# Minibinder design against a nuclear transport factor 2 family protein

The binder covered a largely nonpolar surface on a nuclear transport factor 2 family protein from a Chitinophagaceae bacterium. This surface ran from a strand and neighboring helix to a loop and the C-terminal helix, which carried exposed lysines. All structures and outcomes here were computed, so they are predictions of binding rather than measurements.

Target sequence: MNKSIAEFDAIRKTVDKYGEGISKGDIALLRSAFHPKAMMYGCHGESITMVEIEGLFSYVSAQESPLTTGEKHRYQITKMDLQGQVASVEVLQENCFGVHYVNYFQLLKIEGQWLIVSKAYDAVMTKESVQVTAQESKQVLAG

Starting binder (72 residues): MEEEVREMIDDLEELIDNTDDDSDEEEEEEQFERLKAIHDALFPIKDKEILRELRRKLKKLMEKFADKFLDN

Predicted structure:
Amino acid sequence: MNKSIAEFDAIRKTVDKYGEGISKGDIALLRSAFHPKAMMYGCHGESITMVEIEGLFSYVSAQESPLTTGEKHRYQITKMDLQGQVASVEVLQENCFGVHYVNYFQLLKIEGQWLIVSKAYDAVMTKESVQVTAQESKQVLAG
Amino acid sequence: MEEEVREMIDDLEELIDNTDDDSDEEEEEEQFERLKAIHDALFPIKDKEILRELRRKLKKLMEKFADKFLDN
């Protein structure tokens, strides 16, 4: 059996580098979650994006982080499947630059370290997510 | 193209500003679809300064849309 609490914990730590990297706008931390050859595949309505993961780092670095804006970015692992040196993880994100995300991560254990090699996601803008973003912006301006 | 996205933002902002408080659901849905299209068009932009500008404008546009059409 390749599954162990220690392996689940190690994968969770990698996902936390992603989530906290986004929250803090910490590009070095965010980058440390990914393999340099990682790819990102995204759906934005009918538009499809397929880019090297550097595109994510550029996109995040071009914006004020949730920590700075007061946007309450949250994320949660909803599925984790592990077999040998391969893992698949589903992560929900809320309030990430005005949008909700569903992420499907593929990870490999490379030289003893779990790294994300594929990020496939759906970017979901809803009236609820817009309303939440609008309310949080008003709180930041008022405070 | 960045200039096309700026035009989309300006057009939607003007449309929201000029929409009567008694607008119907079809008009709300059309404007929401435009809002989504603007969001989607931002992702290919690689220039950090331009992206920062357009993201800030989009955030204000989300606030306008929410104020006009959505209950608090």

The binder made contact mainly through its second and third helices. Substitutions always refer to the binder, and target residues are marked as such.

Design 1. Leu35Tyr/Asp71Leu changed a helix 2 leucine resting on target Met125 and Val130, and a loop aspartate that grazed target Gln131. The design ranked lower than the starting binder. Leu71 reached target Gln131, Gln135 and Lys138, but Tyr35 kept only target Met125, which binder Met62 lost. The larger ring may have disturbed this nonpolar cluster.

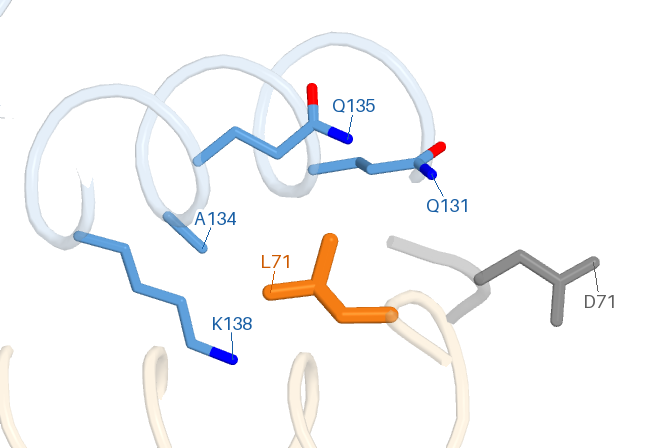
Asp71Leu near target Gln131, Gln135 and Lys138, with the old binder laid onto the new pose (old side chain gray, new orange, target blue). Dashes in these pictures mark polar contacts in a single prediction; the discussion ignores those that don't recur across predictions.

Design 2. Asp40Ser/Pro44Ala altered helix 2, where the aspartate lay against target His44 and the proline had no steady partner. Predicted affinity increased, and this became the current lead. Ser40 kept that contact and hydrogen-bonded to target Thr49 through both side chain and backbone, while Ala44 brushed target Val51. A small hydroxyl may suit this strand, though losing proline could also have relaxed the helix.

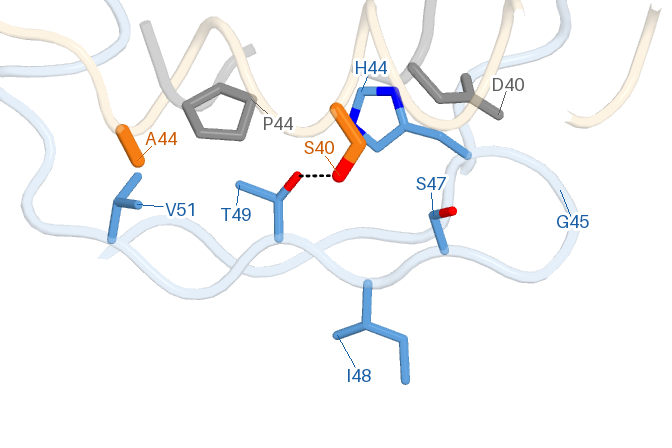
Asp40Ser/Pro44Ala beside target His44, Thr49 and Val51.

Design 3. Phe32Pro/Leu51Tyr replaced a ring spanning target Met125, Thr126, Lys127 and Val130, and a helix 3 leucine against target Ser58 and Ala62. The predicted effect was strongly negative. No reliable binding arrangement emerged. Proline would remove the aromatic surface and strain helix 2, while tyrosine might crowd the target helix.

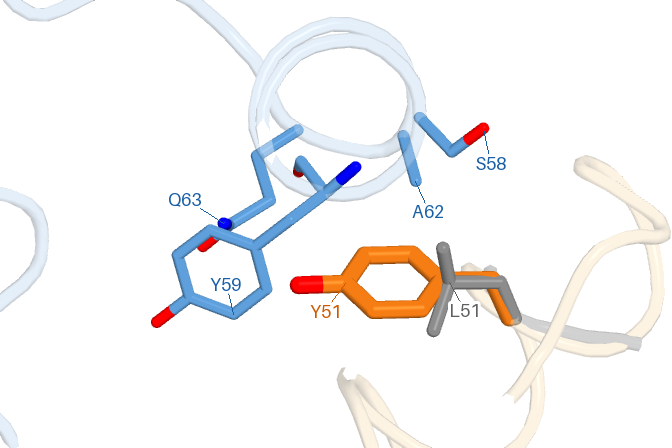
Leu51Tyr laid onto the earlier design's pose, near target Ser58, Tyr59 and Ala62.

Design 4. In Leu35Ser/Arg55His, the leucine had only skimmed target Met125, and the arginine had hydrogen-bonded to target Gln63. The pair was predicted to impair binding. His55 kept that bond and added target Tyr59 and Ala62, but binder Glu28 and Phe32 stopped packing against target Lys127. Serine may have supported helix 2 less well than leucine.

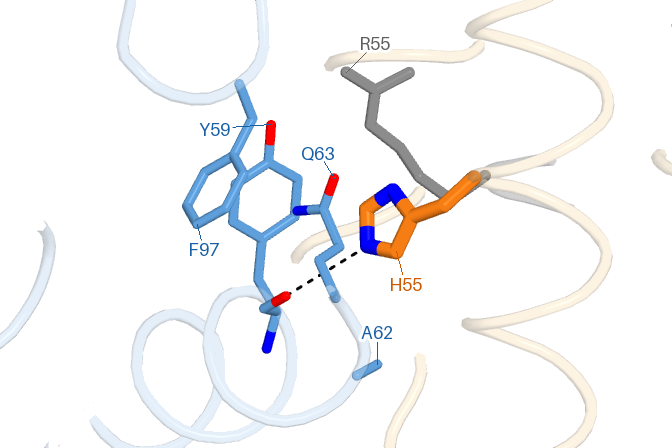
Arg55His among target Tyr59, Ala62 and Gln63.

Design 5. Leu35Glu/Lys36Glu changed the same leucine and a lysine lying across target His44 and Met125. Predicted affinity decreased sharply, and the complex could not be modelled with confidence. Two carboxylates probably suited the greasy methionine poorly compared with leucine and the hydrocarbon stem of lysine.

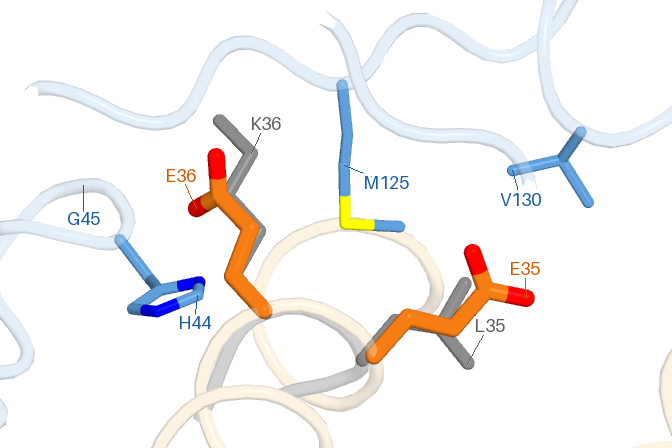
Leu35Glu/Lys36Glu near target His44, Met125 and Val130.

Design 6. Glu63Pro/Phe65Tyr involved two helix 3 residues, a glutamate against target Ala134 and Lys138 and a phenylalanine just reaching target Val130. It ranked below the current lead. Pro63 met target Ser137 and Lys138, and Tyr65 settled on target Val130, but the salt bridge from binder Glu29 to target Lys127 disappeared. Proline, which lacks a backbone NH, may have distorted the helix.

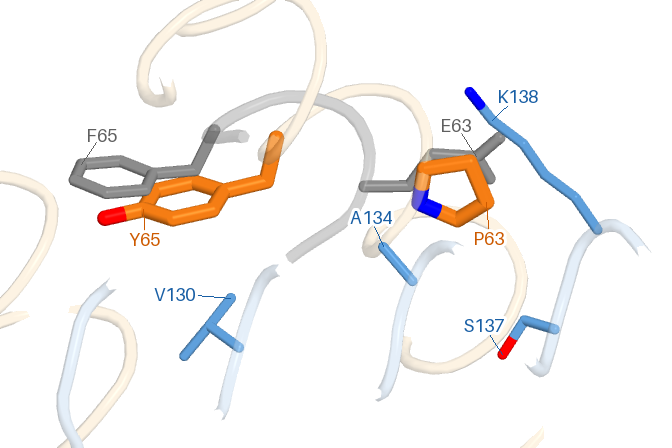
Glu63Pro/Phe65Tyr along target Val130, Ala134, Ser137 and Lys138.

Design 7. Lys46Glu/Glu63Ser reversed a loop charge paired with target Glu52 and shortened the glutamate beside target Ala134 and Lys138. Predicted affinity was essentially unchanged, so the current lead stayed. Binder Glu46 lost the salt bridge and grazed target Ser58, while Ser63 retained only target Ala134. The lost contacts apparently contributed little.

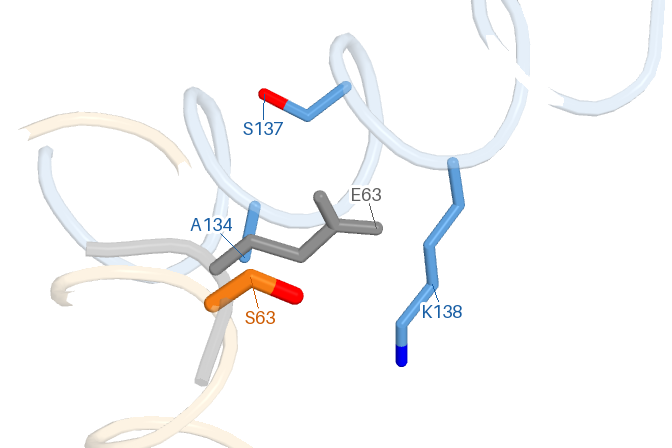
Glu63Ser facing target Ala134, Ser137 and Lys138.

Design 8. Ala44Asn/Leu51His replaced the alanine brushing target Val51 and the leucine against target Ser58 and Ala62. The predicted effect was negative. Asn44 found no steady partner, and His51 traded the leucine's contacts for target Tyr59. A polar ring may fit here less well than an aliphatic side chain.

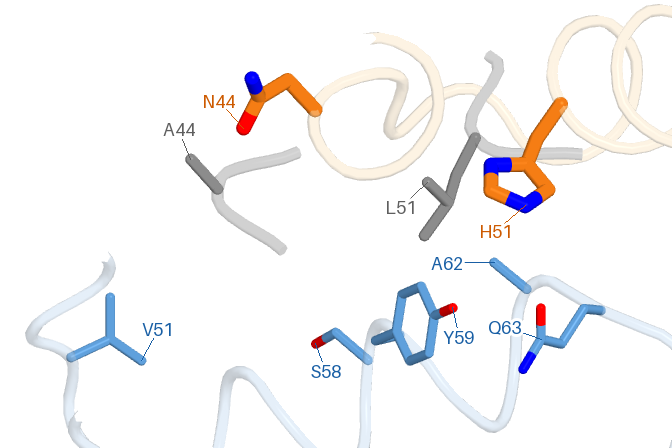
Ala44Asn/Leu51His near target Val51, Ser58, Tyr59 and Ala62.

Design 9. Leu35Glu/Leu51Tyr exchanged two leucines, one skimming target Met125 and the other resting on target Ser58 and Ala62. The design ranked far lower and gave no dependable pose. Charge at one site and bulk at the other were both plausible causes, but neither was tested alone.

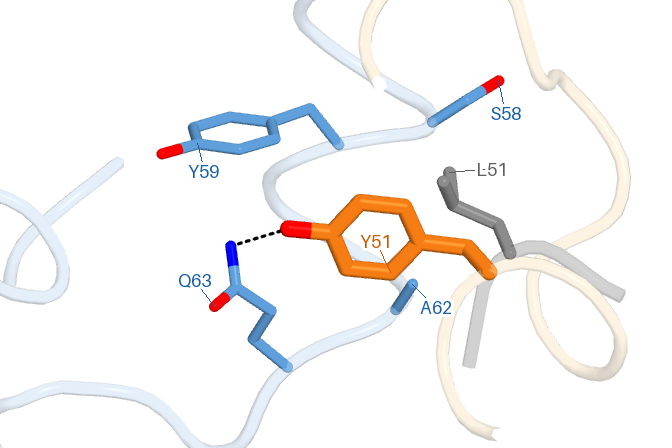
Leu51Tyr beside target Ser58, Tyr59, Ala62 and Gln63.

Design 10. Phe65Tyr added a hydroxyl to the ring at the fringe of target Val130. The predicted effect was neutral, and the substitution was not kept. Tyr65 made only glancing contact with target Lys127. This tolerance pointed to proline as the likelier liability in design 6.

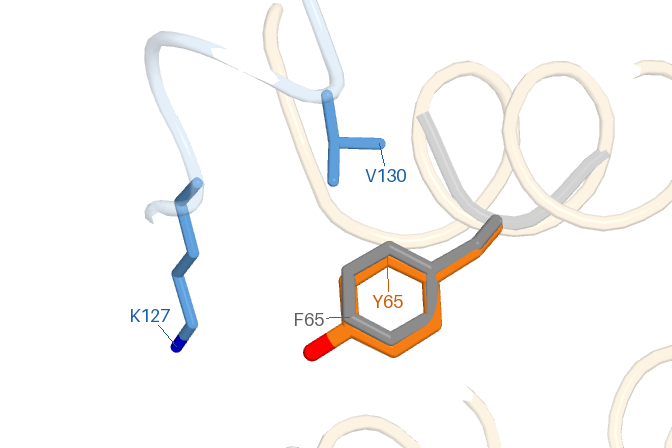
Phe65Tyr near target Lys127 and Val130.

Design 11. Phe43Leu/Leu70Met changed a helix 2 ring nestled among target Met40, His44, Thr49 and Tyr59, and a loop leucine against target Lys127 and Gln131. Predicted affinity decreased greatly, with no trustworthy pose. Leucine probably could not fill the ring's space, although the methionine may have contributed.

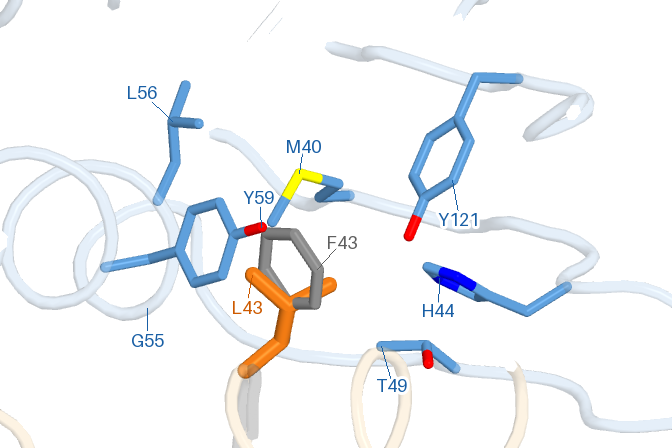
Phe43Leu among target Met40, His44, Thr49 and Tyr59.

Design 12. Ala44Gly/Glu63Leu removed the methyl near target Val51 and the charge beside target Ala134 and Lys138. It ranked about level with the current lead, which was retained. Both new residues kept the same partners, suggesting that binder position 63 did not need a charge.

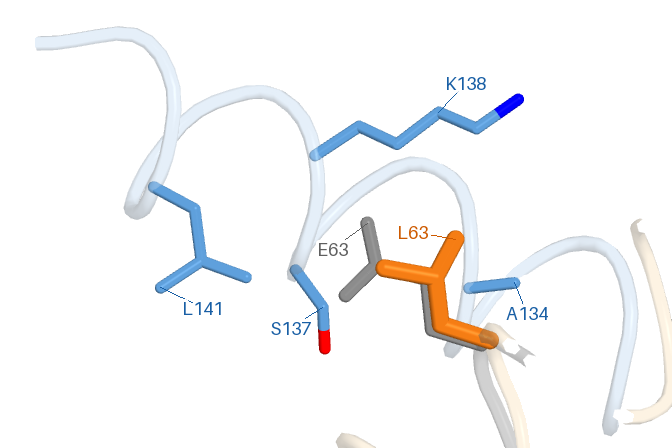
Glu63Leu against target Ala134 and Lys138.

Design 13. Glu33Arg/Leu51Arg replaced a glutamate hydrogen-bonded to the backbone of target Glu46, despite their like charges, and the leucine on target Ser58 and Ala62. It was predicted to impair binding severely. Arg33 had no steady partner, Arg51 only grazed target Ser58 and Tyr59, and binder Lys36 and His39 lost target His44. Either arginine could have loosened the central packing.

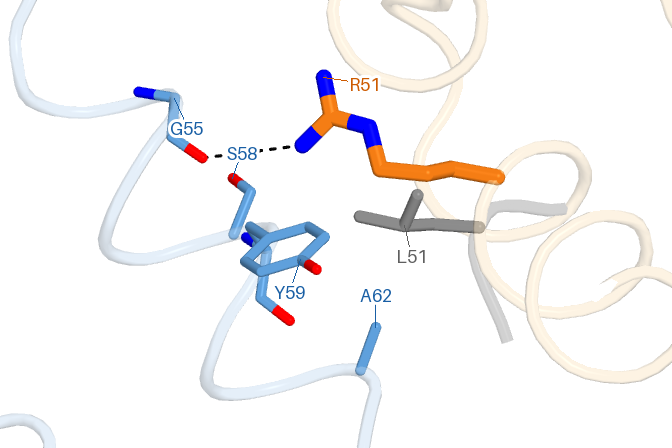
Leu51Arg near target Ser58, Tyr59 and Ala62.

Design 14. Arg55Asp shortened and reversed the charge of the helix 3 residue hydrogen-bonded to target Gln63. This design ranked higher and became the current lead. Asp55 touched target Tyr59 and Gln63 only lightly, while binder Lys59 took over the hydrogen bond. The shorter side chain may have eased crowding, but the contacts did not clearly explain the gain.

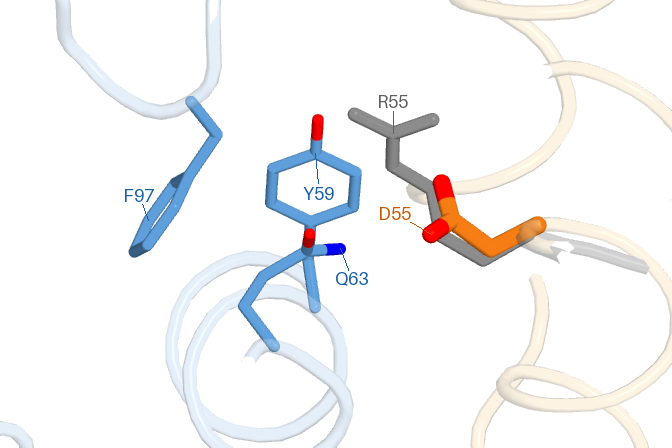
Arg55Asp near target Tyr59, Gln63 and Phe97.

Design 15. Glu29Arg/Asp67Glu altered the salt-bridge partners of target Lys127 and Lys138, respectively. The ranking hardly moved, and neither substitution was carried forward. Arg29 paired with target Glu46 instead, and Glu67 barely reached target Lys138. The new bridge may have offset the losses, or these bridges mattered little.

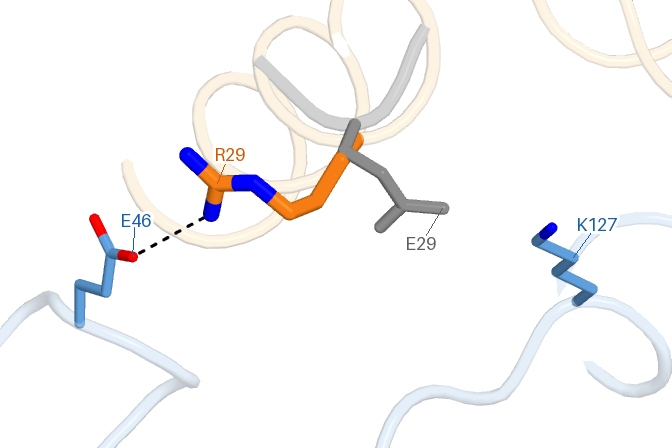
Glu29Arg near target Glu46 and Lys127.

Design 16. Lys48Pro/Leu51Val changed a lysine against target Ser61 and the leucine against target Ser58 and Ala62. The pair was predicted to improve binding and was kept. Pro48 lightly touched target Ser58, Ser61 and Ala62, while binder Val51 sat against target Tyr59 and Ala62. Compact valine may have allowed a closer fit, and proline is often well tolerated at a helix start, as here.

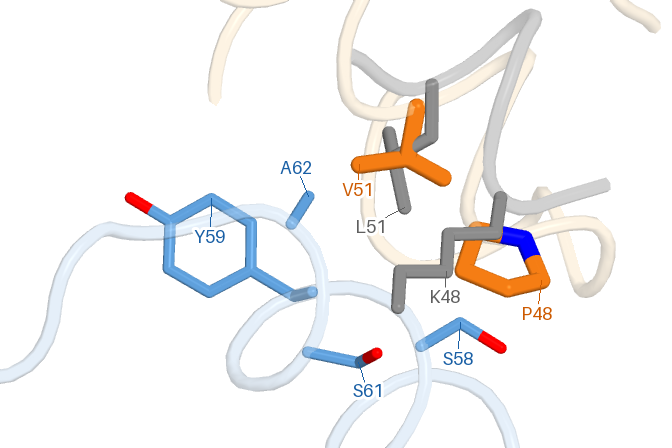
Lys48Pro/Leu51Val along target Ser58, Tyr59, Ser61 and Ala62.

Design 16 was the best overall and ranked far higher than the start, with a confidently predicted interface. It carried Asp40Ser/Pro44Ala/Lys48Pro/Leu51Val/Arg55Asp.

Final binder: MEEEVREMIDDLEELIDNTDDDSDEEEEEEQFERLKAIHSALFAIKDPEIVRELDRKLKKLMEKFADKFLDN

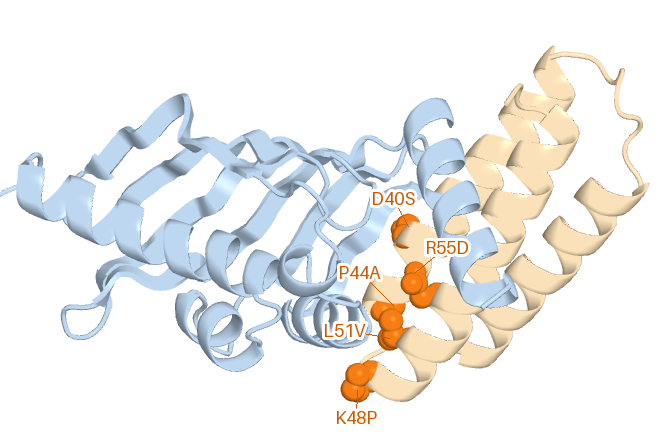
The final complex, with the target pale blue, the binder pale orange and side chains that differ from the start as orange spheres.

The predictions favored aromatic rings at binder position 32, over target Met125 to Val130, and position 43, among target Met40, His44, Leu56 and Tyr59. Binder Lys36, His39 and Met62 completed the packing around target Met125, with leucine preferred at nearby position 35. Also favored were a small hydrogen-bonding residue at binder position 40 facing target Thr49, a compact aliphatic residue at 51 facing target Tyr59 and Ala62, and aspartate at 55. Only the last was isolated as a single substitution.

Peripheral salt bridges appeared replaceable, and binder positions 63 and 65 tolerated some variation. The predictions argued against mid-helix prolines, acidic residues at binder positions 35 and 36, and bulky or charged side chains at 51.